# Antibody variants against a Bacteroidota helix-turn-helix protein

The surface this antibody Fv covers is mostly helical and rich in lysine and arginine, with a few acidic and hydrophobic side chains among them. It belongs to a helix-turn-helix domain protein from Bacteroidota. Every structure and binding outcome here is computed, and none has been measured.

Target sequence: MEKSHILKLVGKRIKDIRESKGLSQVELVGKMQGEIDPTNISRIEAGRTNPTLFTLFRLAEALEVDITELVNIK

Starting design: VH: QVQLVQSGAEVKKPGASVKVSCKAFGYTSTDYGIHWVRQAPGQGLEWVGWINPDSGLTNYAQKFQGRVTMTRDTSISTAYMELSRLRSDDTAVYYCARDGRYSGLLEIWGQGTMVTVSS VL: DIQMTQSPSSVSASVGDRVTIACRASESILTDLNWYQQRPGKAPQLLIYADDILESGVPSRFSGSGSGTDFTLTINSLQPEDFATYYCQQDHRRPLTFGGGTKLEIK

The two are predicted to dock like this:
Amino acid sequence: MEKSHILKLVGKRIKDIRESKGLSQVELVGKMQGEIDPTNISRIEAGRTNPTLFTLFRLAEALEVDITELVNIK
Amino acid sequence: QVQLVQSGAEVKKPGASVKVSCKAFGYTSTDYGIHWVRQAPGQGLEWVGWINPDSGLTNYAQKFQGRVTMTRDTSISTAYMELSRLRSDDTAVYYCARDGRYSGLLEIWGQGTMVTVSS
Amino acid sequence: DIQMTQSPSSVSASVGDRVTIACRASESILTDLNWYQQRPGKAPQLLIYADDILESGVPSRFSGSGSGTDFTLTINSLQPEDFATYYCQQDHRRPLTFGGGTKLEIK
Repeated sequence: MEKSHILKLVGKRIKDIRESKGLSQVELVGKMQGEIDPTNISRIEAGRTNPTLFTLFRLAEALEVDITELVNIK
Repeated sequence: QVQLVQSGAEVKKPGASVKVSCKAFGYTSTDYGIHWVRQAPGQGLEWVGWINPDSGLTNYAQKFQGRVTMTRDTSISTAYMELSRLRSDDTAVYYCARDGRYSGLLEIWGQGTMVTVSS
Repeated sequence: DIQMTQSPSSVSASVGDRVTIACRASESILTDLNWYQQRPGKAPQLLIYADDILESGVPSRFSGSGSGTDFTLTINSLQPEDFATYYCQQDHRRPLTFGGGTKLEIK
């Protein structure tokens, strides 16, 4: 699986989970209590940014899911 | 083998109701959402709604709100769509389709159920 | 609701031809665009998801491209089994919406 496809599918998983929780991108940023920019969330969800492992961990915490849910793309 | 098997064709009169079933095989039915999509003869595809088989939560297209009810029976891995107050323009093939790894990707489709509404 | 406009509504082509089918969304849907093939009397089948990712088992002569509002399905070197109706569908937000379809016929 190519890198661009992996990033796009992980982005779609994050978006799907966020929307299932009723959160906007701005609201998700608020729950991360960090110095993450809403633009970074938008880029991650669109598959245009390769998030760090730490960023995925913080997303999983904010979304209240196991980090494995974010990478469940097979 | 993963598949969705639907109930047989139905002929109904205007004002009646129809209930179509969709039985899941080859996977854990509560893991994936089920969409319903219809296709009038010679026409395109129209989304009717969705059910989460685990929670029972539903979401319906506004056009069908108040006339459609989606349910499931997890003990037999079966989802249902009931459409009430039928009219002739409800004549269509009704498909169930399963989500893929994210919602809205219609990865597995049932064979379709023809519902004919005629006086 | 996000409106999906598909063109052409039909196309006649010969085996071996290259065909392109266009799909336009009324607002940006990023890459949240899927393509389905429907043979007569059959359920639709997923071909391409996330704009350009081929579903397992789909021949490499099918490809997708685009992003935002404008998307294209390309079929290189048409085969007899490719004569069917093709639909685009967005999964950016509900309600899910489909293009009107493109019927691909033998010339």

Numbering runs sequentially along each chain, without an antibody scheme. Binder residues are marked heavy or light, and each candidate is compared with the current lead, the best design so far.

At the start, heavy CDR-H3 meets target Lys12, Arg13, Asp16 and Ile73. The light chain covers target His5 and Leu9 and forms salt bridges to Lys8, Lys12 and Lys15.

## 1. Light Leu30Glu

Light Leu30Glu, in CDR-L1, is predicted to boost binding. The leucine has no steady contact, while the glutamate just grazes target Ala46 and Arg48. Elsewhere, heavy Arg101 loses its packing against target Ile73. The new contact is faint, but an acid plausibly suits this basic neighborhood better than a hydrocarbon does. The candidate becomes the current lead.

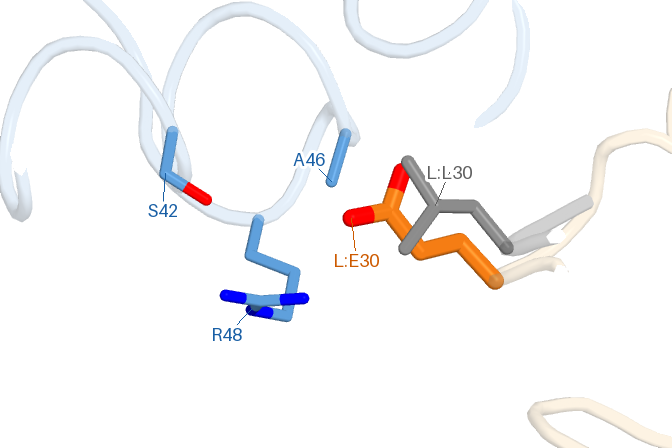
Light Leu30Glu, with the old side chain in gray, the new one in orange, and target Ser42, Ala46 and Arg48 in blue. Only one of the repeated predictions is pictured each time, with dashes for its possible hydrogen bonds; the description keeps to bonds found in a majority of the models.

## 2. Heavy Glu107Asp

Predicted affinity rises with heavy Glu107Asp in CDR-H3. Neither acid holds a contact with the target, so the shorter side chain may act indirectly through the loop. Heavy Tyr102 now rests against target Ile73, and heavy Ser103 against Lys15. Meanwhile, light Asp32 loses its salt bridge to target Lys15, and light Ala50 leaves Lys12. The swap is carried forward.

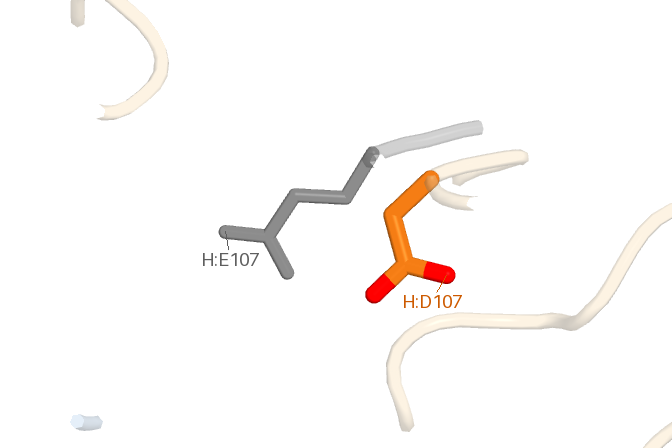
Heavy Glu107Asp, with no target residue near enough to draw.

## 3. Light Asp52Glu and Ile53Thr

With light Asp52Glu and Ile53Thr together in CDR-L2, computed binding goes down sharply. In the current lead, light Asp52 hydrogen-bonds to target His5 and pairs with Lys8, while light Ile53 lies against His5 and Leu9. The candidate cannot be placed reliably. A longer acid may misalign the polar contacts, and threonine offers less hydrophobic surface, but the effects cannot be separated. Neither swap is kept.

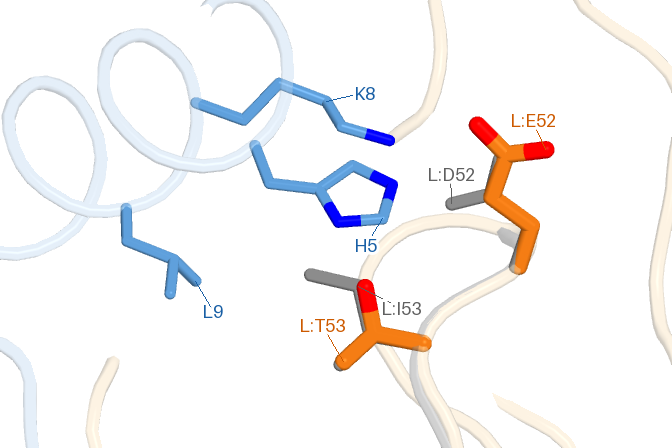
Light Asp52Glu and Ile53Thr, overlaid on the earlier pose beside target His5, Lys8 and Leu9.

## 4. Heavy Arg101Tyr

The CDR-H3 swap heavy Arg101Tyr is computed to be unfavorable. Arginine forms a salt bridge with target Glu69 and lies against Arg13 despite their like charges. Tyrosine keeps the backbone hydrogen bond to target Arg13, contacts Leu9, Asn72 and Ile73, and bonds to the Leu70 backbone. However, the pose shifts, and heavy Trp50 and Asn52 let go of target Ser20. Those losses and the missing salt bridge may outweigh the added packing. Arginine stays.

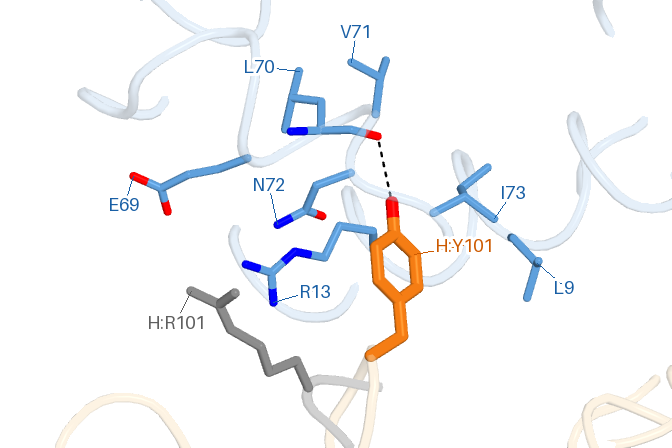
Heavy Arg101Tyr, with the old binder overlaid on the new pose near target Leu9, Arg13, Glu69, Leu70, Asn72 and Ile73.

## 5. Heavy Ser29Phe and light Ala50Tyr

Heavy Ser29Phe in CDR-H1 comes paired with light Ala50Tyr in CDR-L2, and computed binding goes up. Heavy position 29 has no steady target contact in either form. At light position 50, alanine's backbone hydrogen bond to target Lys8 gives way to a ring lying across Lys8, Leu9 and Lys12. Lysine's hydrocarbon stem can support an aromatic ring much as leucine does.

Target Lys8 trades its salt bridge from light Asp52 to light Asp32. Light Asp91 moves its backbone hydrogen bond from target Lys15 to Lys12, and light Ile53 leaves Leu9. The tyrosine seems the likelier contributor, though this pair does not isolate it. Both swaps enter the current lead.

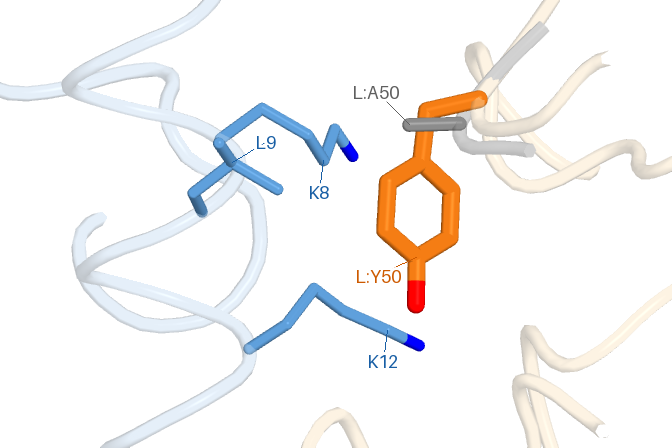
Light Ala50Tyr beside target Lys8, Leu9 and Lys12.

## 6. Light Asp52Arg

Light Asp52Arg is predicted to diminish binding greatly. The CDR-L2 aspartate hydrogen-bonds to target His5, and the arginine candidate yields no dependable pose. A long, positive side chain probably fits poorly where a short acid sits beside a lysine-rich helix. The current lead stands.

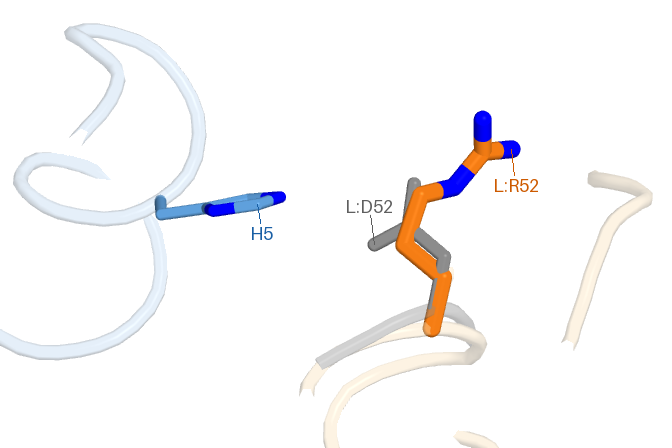
Light Asp52Arg, overlaid on the earlier pose next to target His5.

## 7. Light Asp32Trp

For light Asp32Trp in CDR-L1, predicted affinity falls steeply. Aspartate forms salt bridges with target Lys8 and Lys12, whereas tryptophan rests against them and Ala46 without offsetting any charge. The binder shifts: light Asp52 regains its salt bridge to target Lys8, but heavy Trp50 and Asn52 lose Ser20. Charge pairing appears to be worth more here than bulk, and the swap is dropped.

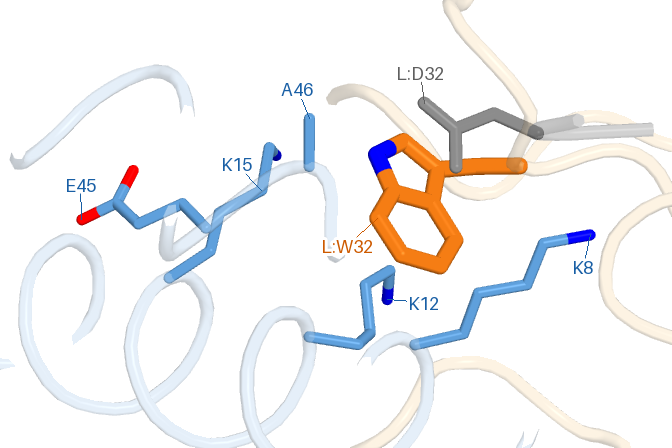
Light Asp32Trp among target Lys8, Lys12, Lys15, Glu45 and Ala46.

## 8. Light Tyr50Lys

Light Tyr50Lys is computed to be strongly unfavorable. It removes the CDR-L2 ring that covers target Lys8, Leu9 and Lys12, and the resulting complex is too uncertain to read. Lost packing and a positive charge beside the target lysines are both plausible causes. Tyrosine remains.

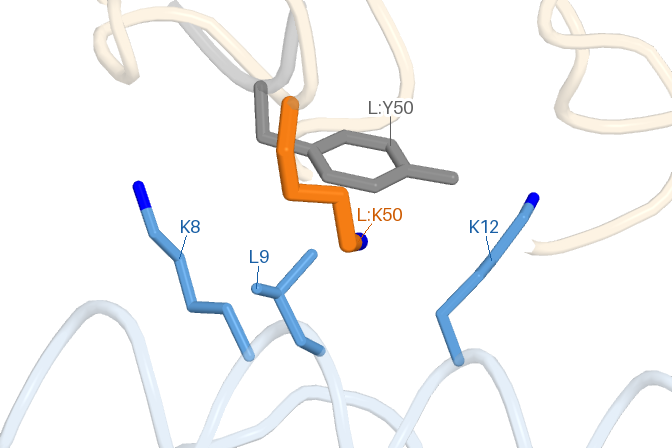
Light Tyr50Lys with target Lys8, Leu9 and Lys12.

## 9. Heavy Trp50Tyr and Asp99Ile

Heavy Trp50Tyr in CDR-H2 and heavy Asp99Ile in CDR-H3 are together predicted to diminish binding severely. The tryptophan leans on target Ser20, and the aspartate sits near the like-charged target Asp16. Removing that repulsion might be expected to help, yet no reliable pose emerges. The smaller ring or a disturbed loop could be responsible, and the contacts do not say which. Both swaps are set aside.

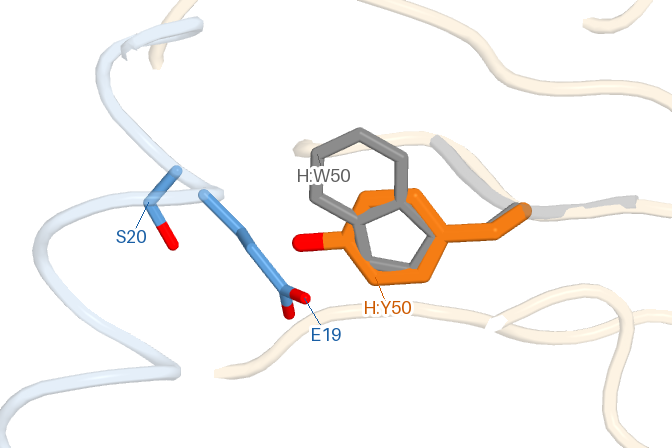
Heavy Trp50Tyr, overlaid on the earlier pose near target Glu19 and Ser20.

## 10. Light His92Gln

Light His92Gln, in CDR-L3, leaves predicted affinity about the same. Both residues make a backbone hydrogen bond to target Lys15. A main-chain contact depends little on the side chain, which likely explains the tolerance. The current lead keeps histidine.

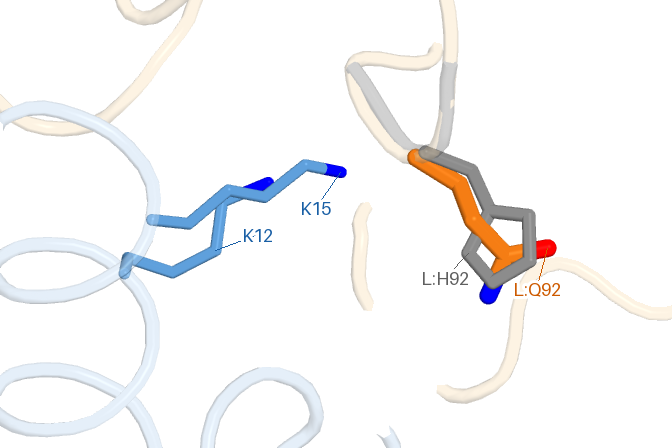
Light His92Gln beside target Lys12 and Lys15.

## 11. Heavy Asn52Tyr and light Glu30Gln

When heavy Asn52Tyr in CDR-H2 joins light Glu30Gln in CDR-L1, computed binding goes down by a wide margin. In the current lead, the asparagine hydrogen-bonds to the backbone of target Ser20, and the glutamate now forms a salt bridge with Arg48. The candidate's placement is uncertain. Tyrosine may crowd the backbone contact and glutamine lacks the charge, so either could carry the cost. Neither is retained.

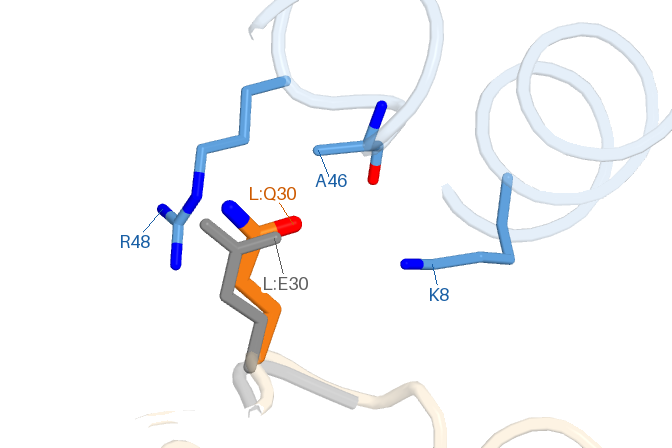
Light Glu30Gln, overlaid on the earlier pose with target Lys8, Ala46 and Arg48.

## 12. Heavy Ser103Ala

Heavy Ser103Ala is computed to be highly unfavorable. This CDR-H3 serine nestles against target Lys15 and Asp16, with a backbone hydrogen bond to Asp16 and a side-chain bond to Glu19. Alanine removes only the hydroxyl, yet the binder no longer docks convincingly, suggesting that this polar group matters. Serine stays.

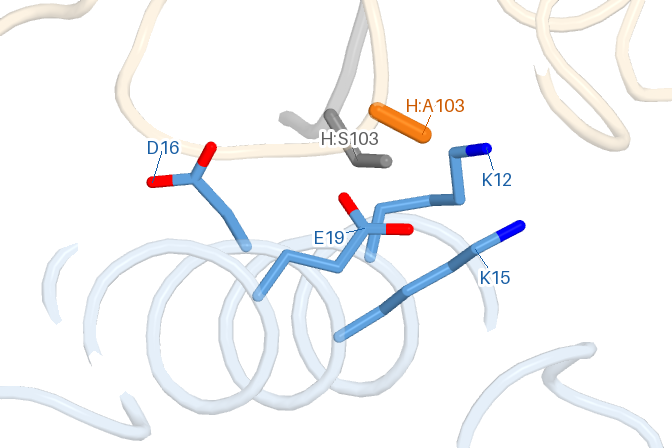
Heavy Ser103Ala, overlaid on the earlier pose by target Lys12, Lys15, Asp16 and Glu19.

## 13. Light Asp52Tyr

With light Asp52Tyr, predicted affinity falls far below that of the current lead. The swap removes the carboxylate that bonds to target His5, and no trustworthy pose results. Since neutral tyrosine fares badly as arginine does, added positive charge cannot be the whole explanation, and size or loss of the acid probably matters. The candidate is discarded.

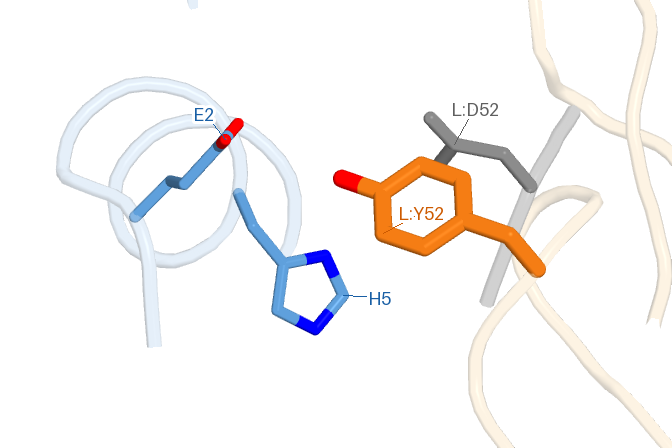
Light Asp52Tyr near target Glu2 and His5.

## 14. Light Tyr49Asp and Asp52Ile

Combining light Tyr49Asp in the framework with light Asp52Ile in CDR-L2 is predicted to diminish binding sharply. The tyrosine lies against target Lys74, and the original aspartate bonds to His5. The candidate has no credible pose. The new acid may be too short to replace the ring, and isoleucine's side chain cannot hydrogen-bond. Because other swaps at light position 52 are costly alone, this pair says little about light position 49. Neither goes forward.

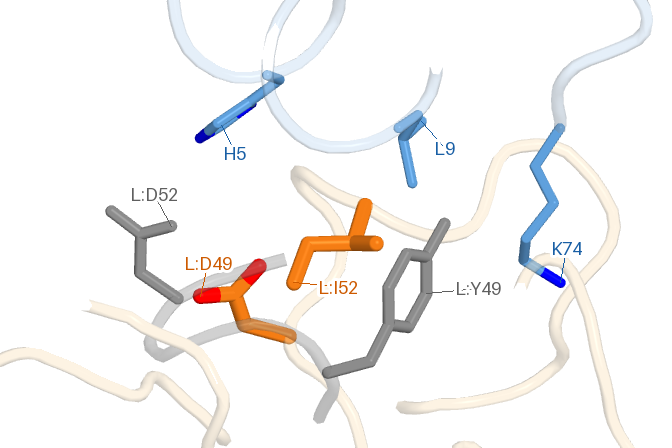
Light Tyr49Asp and Asp52Ile, overlaid on the earlier pose with target His5, Leu9 and Lys74.

## 15. Heavy Tyr102Lys

After heavy Tyr102Lys, computed binding goes down drastically. The CDR-H3 tyrosine touches target Leu9, Lys12, Arg13, Ile73 and Lys74 and hydrogen-bonds to the Lys74 backbone, linking the helix to the C-terminal tail. With lysine, the pose is unresolved. A flexible cation presumably cannot replace a broad ring among so many basic residues. The current lead is unchanged.

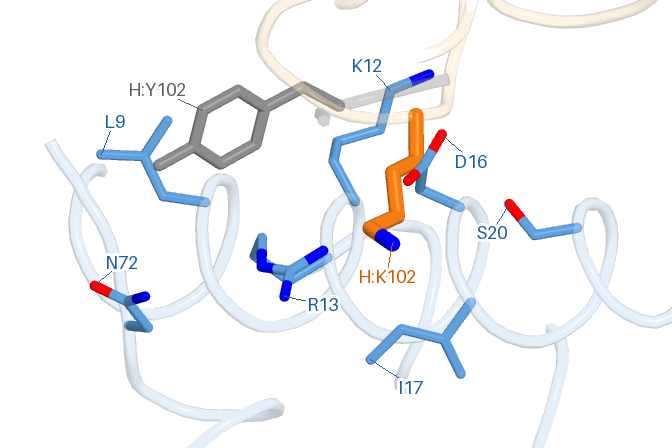
Heavy Tyr102Lys, overlaid on the earlier pose among target residues including Leu9, Lys12, Arg13 and Asp16.

## 16. Heavy Ser103Gln

Heavy Ser103Gln is computed to be very unfavorable. Serine fits close to target Lys15 and Asp16 while bonding to Glu19, and the glutamine candidate finds no clear placement. Glutamine can hydrogen-bond but is much longer. Taken with alanine, this suggests that the site needs both small size and polarity. Serine is kept.

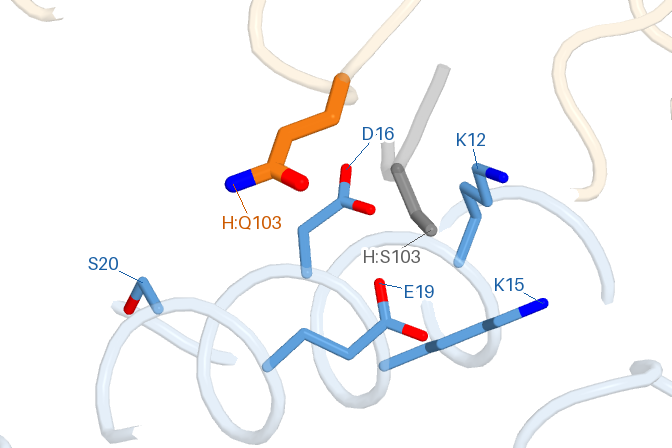
Heavy Ser103Gln with target Lys12, Lys15, Asp16, Glu19 and Ser20.

## 17. Light Tyr50Gln

With light Tyr50Gln, predicted affinity falls heavily. The ring over target Lys8, Leu9 and Lys12 is gone, and no reliable complex is modelled. Glutamine is neutral, so repulsion alone cannot explain this position. Since the earlier alanine supports a pose, long polar side chains may be a particular mismatch for this hydrocarbon patch. The swap is not adopted.

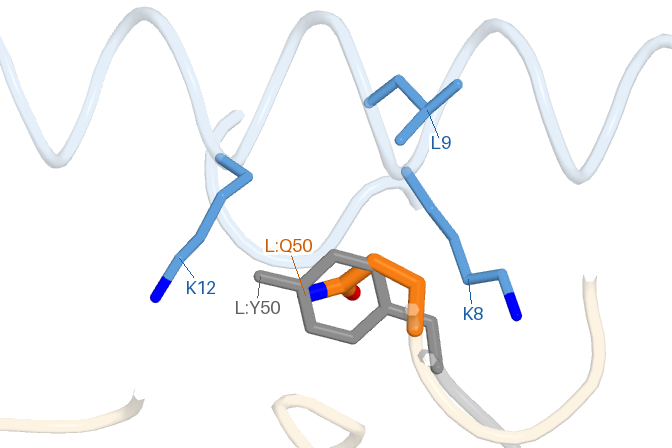
Light Tyr50Gln next to target Lys8, Leu9 and Lys12.

## The final design and what the target wants

Candidate 5 is the best overall, with a confidently modelled interface and predicted binding far above the start. It carries light Leu30Glu and Ala50Tyr, plus heavy Ser29Phe and Glu107Asp.

Final design: VH: QVQLVQSGAEVKKPGASVKVSCKAFGYTFTDYGIHWVRQAPGQGLEWVGWINPDSGLTNYAQKFQGRVTMTRDTSISTAYMELSRLRSDDTAVYYCARDGRYSGLLDIWGQGTMVTVSS VL: DIQMTQSPSSVSASVGDRVTIACRASESIETDLNWYQQRPGKAPQLLIYYDDILESGVPSRFSGSGSGTDFTLTINSLQPEDFATYYCQQDHRRPLTFGGGTKLEIK

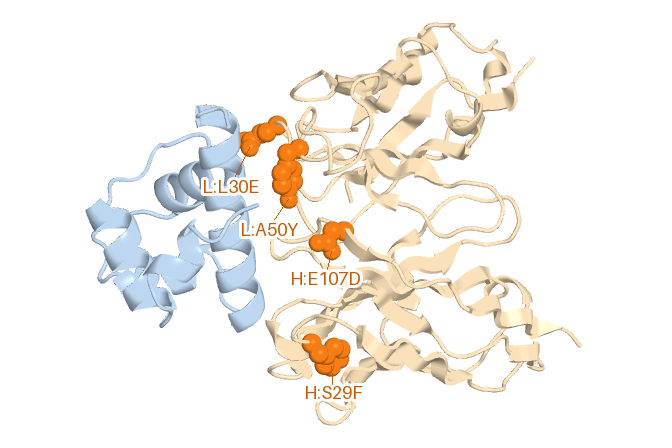
The whole final complex, with the target in pale blue, the binder in pale orange, and side chains that differ from the start as orange spheres.

The predictions favor aromatic rings over target Leu9 and the neighboring lysine stems, supplied by heavy Tyr102 and light Tyr50. Around them, they favor complementary charges: light Asp32 facing target Lys8 and Lys12, light Glu30 facing Arg48, and heavy Arg101 facing Glu69. The final model also pairs light Glu55, Asp91 and Arg94 with target Lys74, Lys12 and Glu19 respectively, though no swap tests these.

Short polar side chains are preferred at heavy Ser103, by target Glu19, and light Asp52, by target His5. The hold of heavy Trp50 and Asn52 on target Ser20 also looks worth preserving, on less direct evidence. Light position 92, which binds through its backbone, accepts histidine or glutamine.

The predictions argue against putting lysine in place of the central tyrosines, enlarging the short polar residues or removing their hydrogen-bonding groups, and trading salt bridges for aromatic bulk that shifts the pose.